# Fitting a nanobody to a mixed surface on TsaE

How does a small protein hold a surface where charged and greasy groups lie side by side? Covering a hydrophobic side chain is usually favorable, but covering a carboxylate takes away its water and calls for a polar partner in exchange. That is the problem at this site on TsaE, a tRNA threonylcarbamoyladenosine biosynthesis protein, here from an unclassified Candidatus Dependentiae bacterium. Every structure and binding effect we discuss is inferred by computation, not observed.

Our target sequence, possibly a single domain, is: MIANKPIIYSLQELKNVVDSIHAQLQTCNVFTFTGPLGVGKTTLIRALLKKCGIEQSITSPTFTYVNIYKDNQGNTFHHFDLYRLNSLHDFVAAGFDEYLYLPNSWSFIEWPEIIMPILTHAVCHIVLDYDDSRRSLTMQIIK

We start from this 113-residue nanobody: QVQLQESGGGLVQPGGSLRLSCAASGTGAILLNLGWYRQAPGKERELVASIITNILPIYAESVEGRFTISRDNVKNTLYLQMNSLKPEDTAMYYCRDIRDDSWGQGTQVTVSS

Backbone model:
Amino acid sequence: MIANKPIIYSLQELKNVVDSIHAQLQTCNVFTFTGPLGVGKTTLIRALLKKCGIEQSITSPTFTYVNIYKDNQGNTFHHFDLYRLNSLHDFVAAGFDEYLYLPNSWSFIEWPEIIMPILTHAVCHIVLDYDDSRRSLTMQIIK
Amino acid sequence: QVQLQESGGGLVQPGGSLRLSCAASGTGAILLNLGWYRQAPGKERELVASIITNILPIYAESVEGRFTISRDNVKNTLYLQMNSLKPEDTAMYYCRDIRDDSWGQGTQVTVSS
């Protein structure tokens, strides 16, 4: 497990953070986003999806658990919000575990805590918190 | 709502050790994302360490290598082992349930010669 030094940023500095995360798509297929409610996880994922070339309207999947986006090159991006998920069993029973490592696919997961035990490789854990009026972001990579 | 109660603070000389405990109550479920924060006089609260389940510990750069976060899911208790304490570690230490933004009342740690 590799821990990176925290990045401190404001909403005006979002591009640099997005670029740093996007660079990890070469080595990771699952990106988790943890942190308190309102810290900006969804905003960051929307910006990341736009960086990946997604032109579709991007909405929060809080009530659907997952929204799926495809670019024009055959890549698939899954945006999960697992806040309402009650168990790992329910995640597996819904077949969501099968999405995580499909070819040419990447997953961005809000509230990943309950499924953490099955996230064992090619994972970038992104931990957000407040830092005064700004945000802190830490990346930890599990190859 | 989760209720959090810190203990284990105190006065210690530089180089000493303390172990903080945070007892969680008010739910039957395992708390998923827990952290220790600290606030020195005149400063903002800052993250010291957090842990997601028992899997992903995160440490502030200033404490890495000296502090260890851990949890006991049976007792619903979060721990912070603090070794090689420095005067800069003097602060009120708070336990937090990060997902639900619940805070304990804090325990004072004072490191002075």
């Amino acid at each position: 497990m590799i821990a990176n030094k925290p990045i401190i940023y404001s909403l005006q500095e979002l591009k640099n953070v997005v670029d740093s995360i996007h660079a990890q798509l070469q080595t990771c297929n699952v990106f988790t986003f943890t942190g308190p409610l309102g810290v900006g996880k969804t905003t960051l994922i929307r910006a990341l999806l736009k960086k990946c070339g997604i032109e579709q309207s991007i909405t929060s999947p809080t009530f659907t658990y997952v929204n799926i986006y495809k670019d024009n090159q055959g890549n698939t991006f899954h945006h999960f919000d697992l806040y309402r998920l009650n168990s790992l069993h329910d995640f597996v029973a819904a077949g969501f575990d099968e999405y995580l490592y499909l070819p040419n696919s990447w997953s961005f997961i809000e509230w990943p805590e309950i499924i953490m035990p099955i996230l064992t490789h090619a994972v970038c854990h992104i931990v957000l918190d407040y830092d005064d009026s700004r945000r802190s972001l830490t990346m930890q990579i599990i190859k | 709502q989760v209720q959090l109660q810190e203990s284990g603070g105190g006065l210690v000389q530089p180089g000493g050790s303390l172990r903080l405990s945070c007892a969680a109550s008010g739910t039957g479920a395992i708390l998923l994302n827990l952290g220790w924060y600290r606030q020195a006089p005149g400063k903002e609260r800052e993250l010291v360490a957090s842990i997601i389940t028992n899997i992903l510990p995160i440490y502030a750069e200033s404490v890495e290598g000296r502090f260890t976060i851990s949890r006991d899911n049976v007792k619903n208790t979060l721990y912070l082992q603090m070794n090689s304490l420095k005067p800069e570690d003097t602060a009120m230490y708070y336990c937090r349930d990060i997902r639900d933004d619940s805070w304990g009342q804090g325990t004072q740690v004072t490191v002075s010669s």

Numbering runs sequentially along each chain, without an antibody scheme. Each design is built on the running best and compared with it. Replaced residues always belong to the nanobody, and the residues they touch belong to the target.

## The arginines of CDR3 and their neighbors

We begin with Arg96→Leu. This CDR3 arginine rests against the target's Pro36 and forms a salt bridge with Asp129. The design ranks lower, and no reliable complex is predicted. Leucine can cover a proline but cannot pair with a carboxylate, so the missing charge is the likely cause.

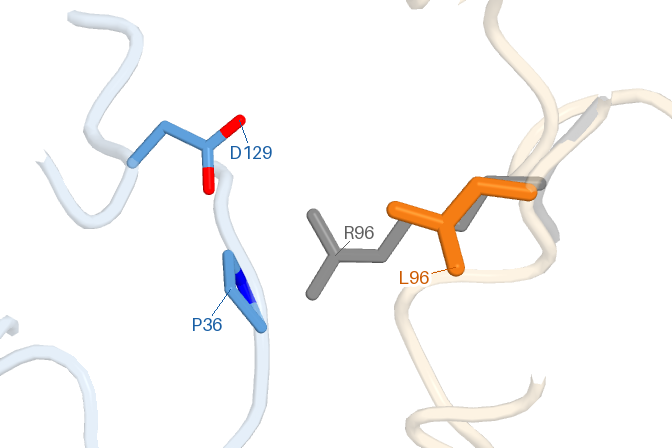
Arg96→Leu, laid onto the earlier pose near target Pro36 and Asp129, with the old side chain gray, the new one orange and target residues blue. These views use one predicted model apiece and draw its polar contacts as dashes; the text counts only contacts that most of the models share.

Next come Thr53→Asp and Arg99→Asn together. Thr53, in CDR2, only grazes the target's Glu113, while Arg99, in CDR3, lies against Tyr83 and Trp111 and hydrogen bonds to the Tyr83 backbone. The pair underperforms in silico, with an uncertain pose. Aspartate may be repelled by Glu113, and asparagine lacks arginine's reach, but we cannot separate the effects.

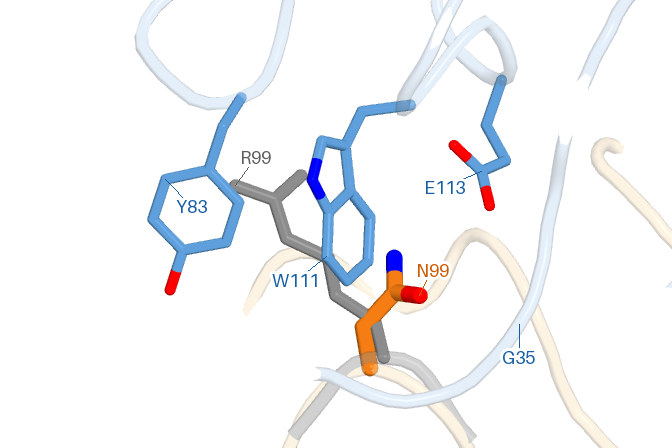
Arg99→Asn on the earlier pose, with target Tyr83, Trp111 and Glu113.

Now we combine Asn33→Gln with Arg99→Phe. Asn33, in CDR1, touches and hydrogen bonds to the target's Glu113, and Arg99 has the contacts just described. By the score this design is inferior, and its placement is unresolved. Phenylalanine might seem suited to aromatic neighbors, yet it offers neither a charge nor a side-chain hydrogen bond. The longer amide at 33 could also be responsible.

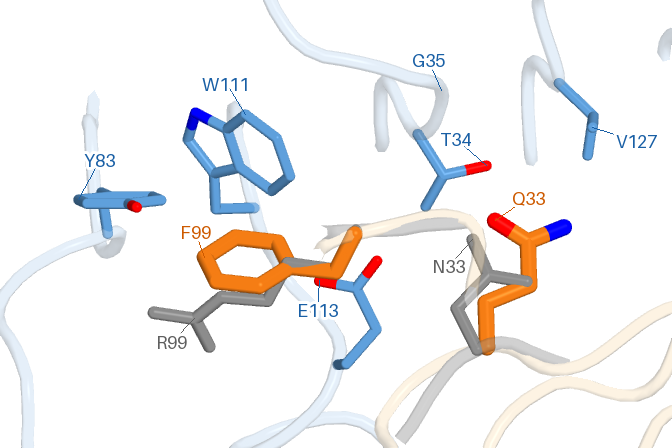
Arg99→Phe and Asn33→Gln on the earlier pose, near target Tyr83, Trp111 and Glu113.

## CDR1 and CDR2 against the helical patch

Two leucines change in Leu32→Asn with Leu56→Ile. Leu32, in CDR1, leans on the target's Glu113, and Leu56, in CDR2, sits among Met1, Met116, His125 and Gln140. This design ranks lower and yields no trustworthy pose. Perhaps position 32 dislikes a polar group, or perhaps isoleucine, branching closer to the backbone, fits poorly at 56.

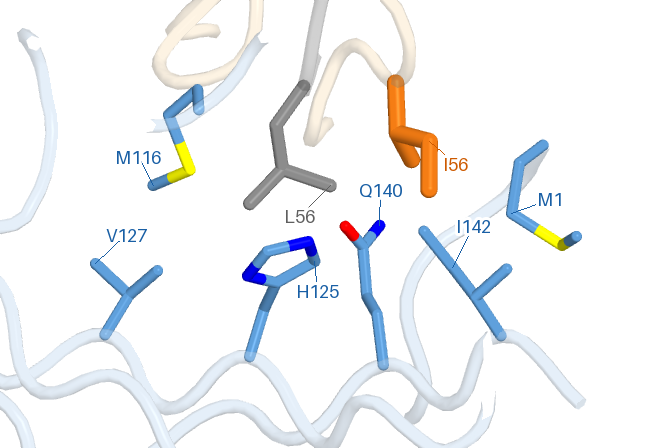
Leu56→Ile among target Met1, Met116, His125 and Gln140.

What about Ile52→Arg with Arg99→Ile? Ile52, in CDR2, covers the target's Thr34, Glu113 and Met116, while Arg99 lies by Tyr83 and Trp111. The exchange underperforms in silico, and the complex is again ill defined. It puts a large charged group on a partly nonpolar patch while removing one from CDR3, and either could be costly.

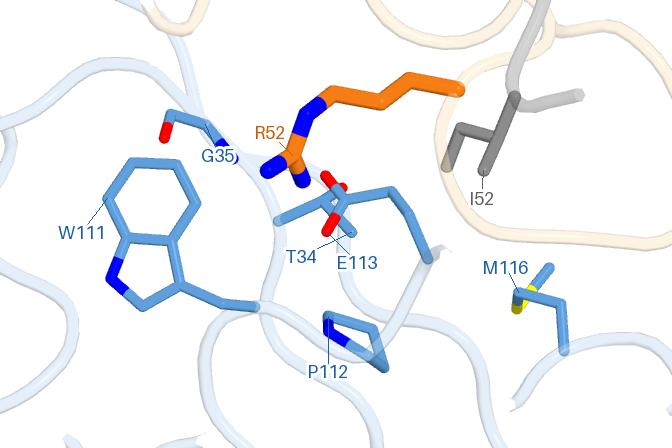
Ile52→Arg on the earlier pose, beside target Thr34, Glu113 and Met116.

Consider Asn33→Ala with Thr53→Gly. Both old residues meet the target's Glu113, the asparagine through a hydrogen bond and the threonine only lightly. The design ranks higher, and both replacements enter the running best. Ala33 now brushes Thr34 and Glu113, and Gly53 brushes Glu113 and Met116. The nanobody's Tyr37 loses its packing with Asp129, and Leu56 and Pro57 lose their contacts with Gln140. Those losses hardly explain an improvement, though smaller residues may let the loops settle more comfortably.

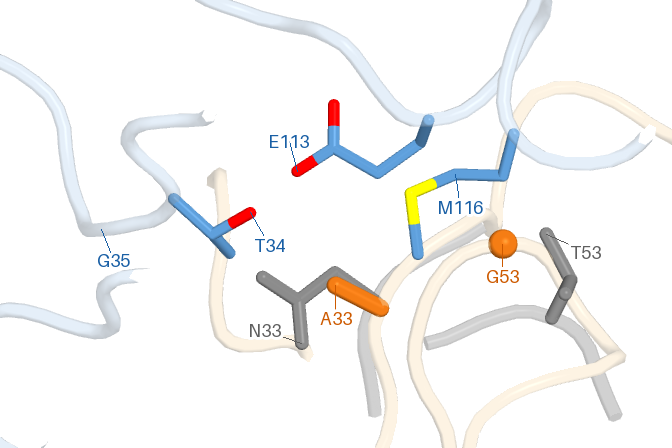
Asn33→Ala and Thr53→Gly near target Thr34, Glu113 and Met116.

Further along CDR2 we try Pro57→Ile, at a proline that now makes only slight contact with the target's Met1. The result outperforms the running best in silico, so Ile57 stays. The backbone hydrogen bond from this position to Gln140 returns, Leu56 meets Gln140 again, and Ile52 gains contact with Glu113. Releasing the proline ring plausibly lets the whole segment adjust.

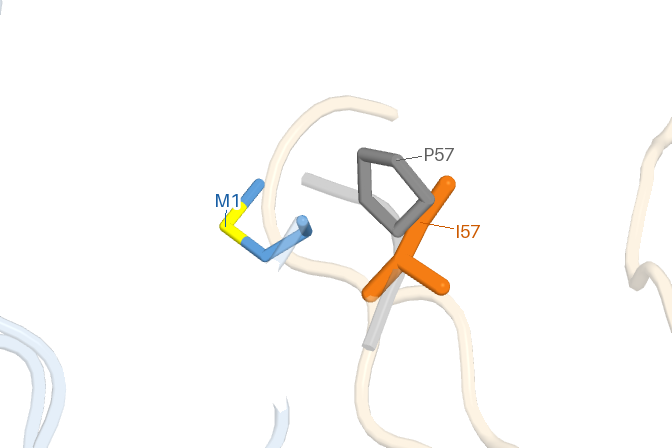
Pro57→Ile beside target Met1.

## Around Trp111, Glu113 and the neighboring strands

In the current model Arg99 lies against the target's Trp111 and Glu113 and forms a salt bridge with that glutamate. We make Arg99→Gln alone. It ranks far lower, with no dependable pose. Glutamine is polar but shorter and neutral, which suggests that polarity cannot substitute for arginine's charge and reach.

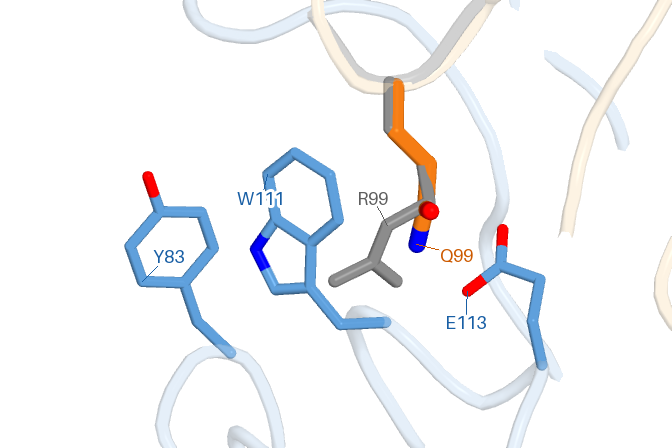
Arg99→Gln near target Tyr83, Trp111 and Glu113.

Another design pairs Ile52→Asn with Arg99→Tyr. Ile52 presently touches the target's Thr34, Glu113, Met116 and Val127, and Arg99 holds its salt bridge. This one is far inferior by the score, and its binding mode is unclear. Giving up both a hydrophobic contact and a charge pair probably explains that, in unknown proportions.

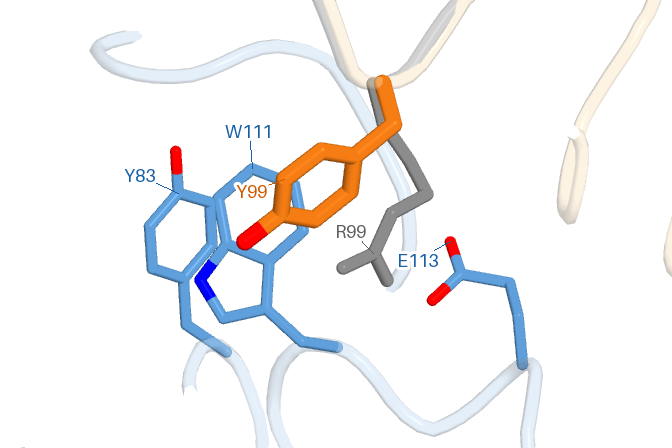
Arg99→Tyr on the earlier pose, with target Tyr83, Trp111 and Glu113.

With Ile58→Gln we alter a CDR2 residue resting on the target's strand residues Val127 and Thr138. The design ranks about level, and we keep isoleucine. Glutamine trades that packing for a hydrogen bond to Thr138, apparently an even exchange.

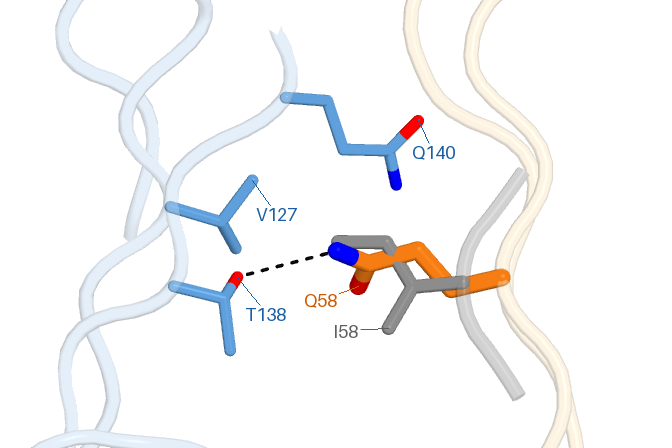
Ile58→Gln with target Val127, Thr138 and Gln140.

Then we take Gly53→Glu with Ile98→Leu. Gly53 skims the target's Glu113 and Met116, and Ile98, in CDR3, sits against Gly35. The combination underperforms in silico by a wide margin. Glu53 reaches Met116 and Pro117, while Leu98 only grazes Gly35 and Pro36. Elsewhere Ala33 and Leu56 gain contacts, and Arg99 gains a hydrogen bond to the Tyr83 backbone but loses its packing against Glu113. A carboxylate on a nonpolar patch near another acid is a likely liability, although the looser fit at 98 may contribute.

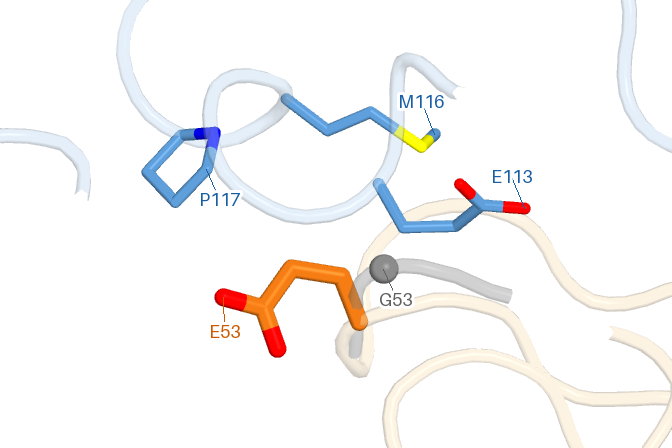
Gly53→Glu near target Glu113, Met116 and Pro117.

Back in CDR1, Leu32→Gln changes a side chain that leans on the target's Glu113. The design ranks lower. Gln32 still touches that glutamate, but Arg99 loses its salt bridge there and shifts toward Tyr83. The cost may therefore be indirect, with one replacement disturbing another loop's charge pair.

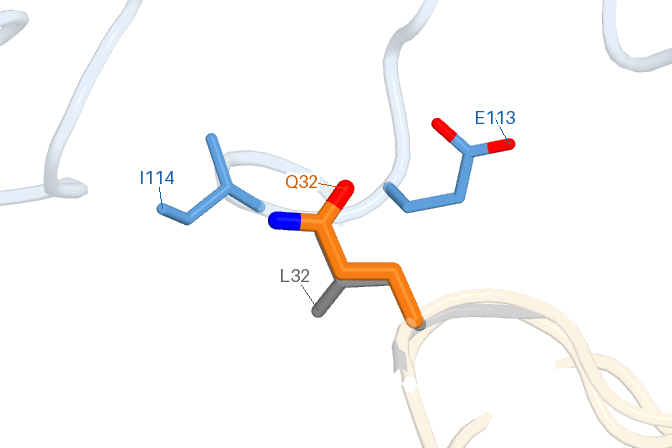
Leu32→Gln beside target Glu113 and Ile114.

## From Met116 toward the N-terminus

The next pair is Ile55→Leu and Arg96→Ile. Ile55, in CDR2, contacts the target's Met116, and Arg96 pairs with Asp129. By the score the design is far inferior, and it has no convincing placement. The result echoes the earlier hydrophobic replacement at 96, pointing to the lost salt bridge, though Leu55 may add to the damage.

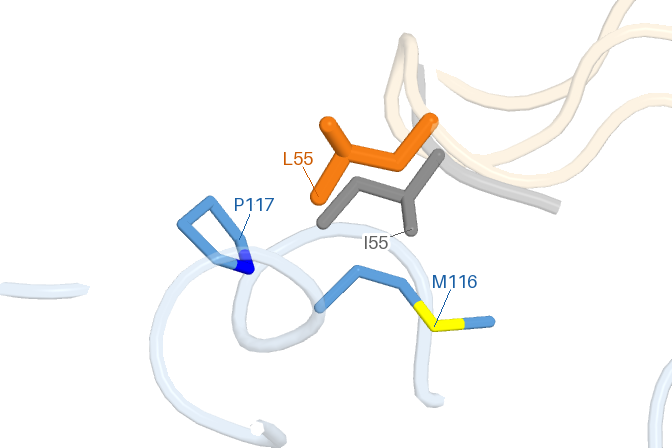
Ile55→Leu near target Met116 and Pro117.

Now take Ile55→Val with Ile58→Leu, where the old residues touch the target's Met116 and its Val127 and Thr138, respectively. This design ranks far higher and becomes the running best. Val55 contacts Met116 and Pro117, Leu56 gains Met116, and Leu58 moves to Met1, Ala3 and Gln140. The nanobody's Ile57 and Tyr59 form backbone-to-backbone hydrogen bonds with Met1.

Some contacts go, including the hydrogen bond from the nanobody's Tyr37 to Asp129, Ile52's contact with Glu113 and Leu56's with Gln140. The new strand-like pairing with the target's N-terminus probably outweighs them, but we cannot credit either replacement alone.

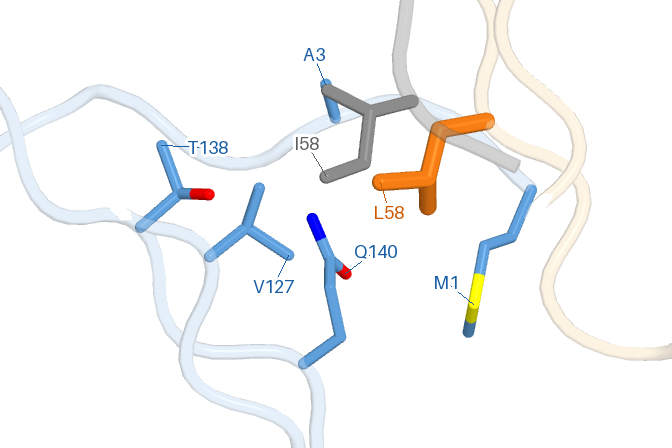
Ile58→Leu with target Met1, Ala3, Val127, Thr138 and Gln140.

## The Glu113 helix revisited

We move on to Leu32→Ala with Ile52→Met. Leu32 now touches the target's Glu113 and Ile114, and Ile52 covers Thr34, Met116 and Val127. The design is on a par by the score, and neither replacement is retained. Ala32 keeps only Glu113, while Met52 preserves isoleucine's partners. Both positions seem to tolerate another nonpolar residue, unless a gain at one hides a loss at the other.

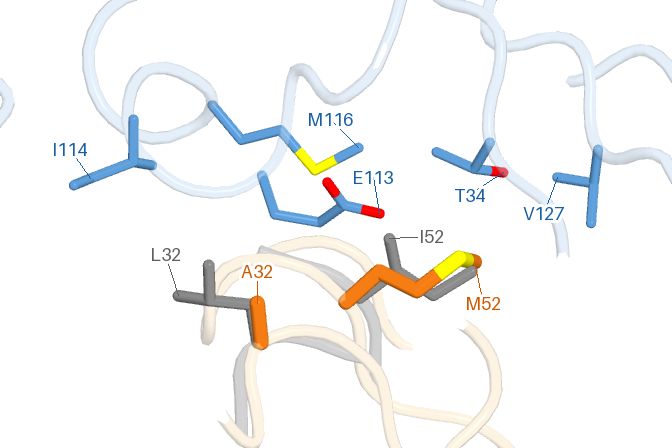
Ile52→Met and Leu32→Ala with target Thr34, Glu113, Ile114, Met116 and Val127.

Leu32→His and Gly53→Asp change that same leucine and a glycine lying lightly against the target's Glu113, Met116 and Pro117. Together they underperform heavily in silico, leaving the pose in doubt. Either the polar ring or the added acid could be at fault.

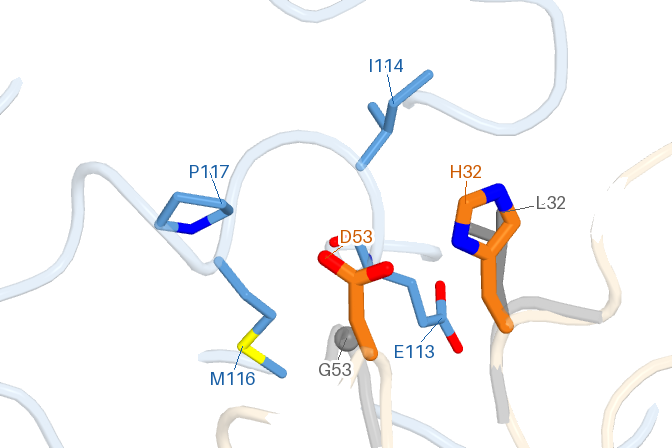
Gly53→Asp and Leu32→His near target Glu113, Ile114, Met116 and Pro117.

Here is Gly53→Asp by itself, at the same glancing contact. It too ranks far lower, without a credible complex. Aspartate is thus sufficient for a large loss, and we learn little about His32. Crowding, repulsion from the target's Glu113 and loss of glycine's backbone freedom are all plausible causes.

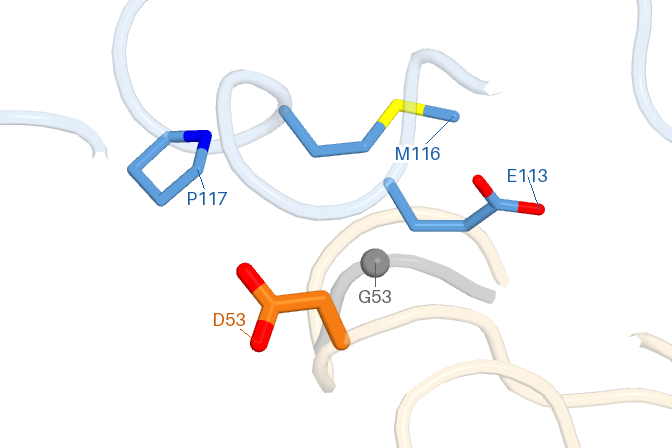
Gly53→Asp beside target Glu113, Met116 and Pro117.

We return to CDR3 for Arg99→His. The arginine contacts the target's Trp111, forms its salt bridge with Glu113 and makes a backbone-to-backbone hydrogen bond with Leu37. Histidine is inferior by the score. It retains the packing and the backbone bond, but the salt bridge becomes an ordinary hydrogen bond. Ile52 gains contact with Glu113, and the nanobody's Asp101 loses Pro36. A mostly neutral ring seems only a partial substitute for arginine.

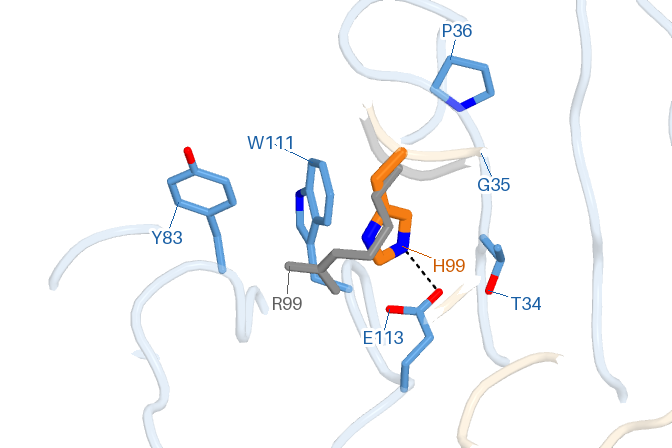
Arg99→His with target Pro36, Tyr83, Trp111 and Glu113.

## What this surface asks for

The overall best carries Asn33→Ala, Thr53→Gly, Ile55→Val, Pro57→Ile and Ile58→Leu. It ranks far higher than the start, and its interface is predicted with confidence.

Its sequence is: QVQLQESGGGLVQPGGSLRLSCAASGTGAILLALGWYRQAPGKERELVASIIGNVLILYAESVEGRFTISRDNVKNTLYLQMNSLKPEDTAMYYCRDIRDDSWGQGTQVTVSS

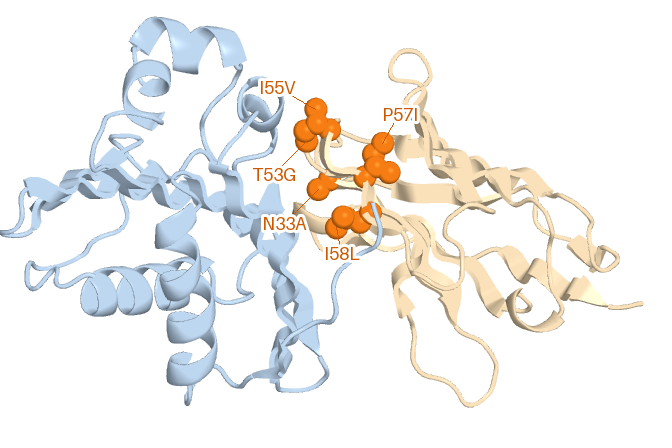
The whole final complex, with the target pale blue, the nanobody pale orange and side chains that differ from the start as orange spheres.

The predictions favor arginines at nanobody positions 96 and 99, paired with the target's Asp129 and Glu113, with Arg99 also lying against Trp111. Between the target's helix and strands, they favor nonpolar CDR2 side chains: isoleucine, or perhaps methionine, at 52, with Val55 and Leu56 around the target's Met116. Ile57, Leu58 and Tyr59 carry the interface onto the target's N-terminus through backbone hydrogen bonds and leucine packing.

Near the target's Glu113, the models prefer a nonpolar residue at 32 and small ones at 33 and 53, although those two were made small only together. They argue against acids at 53, polar replacements at 32, and giving up either arginine for a neutral side chain.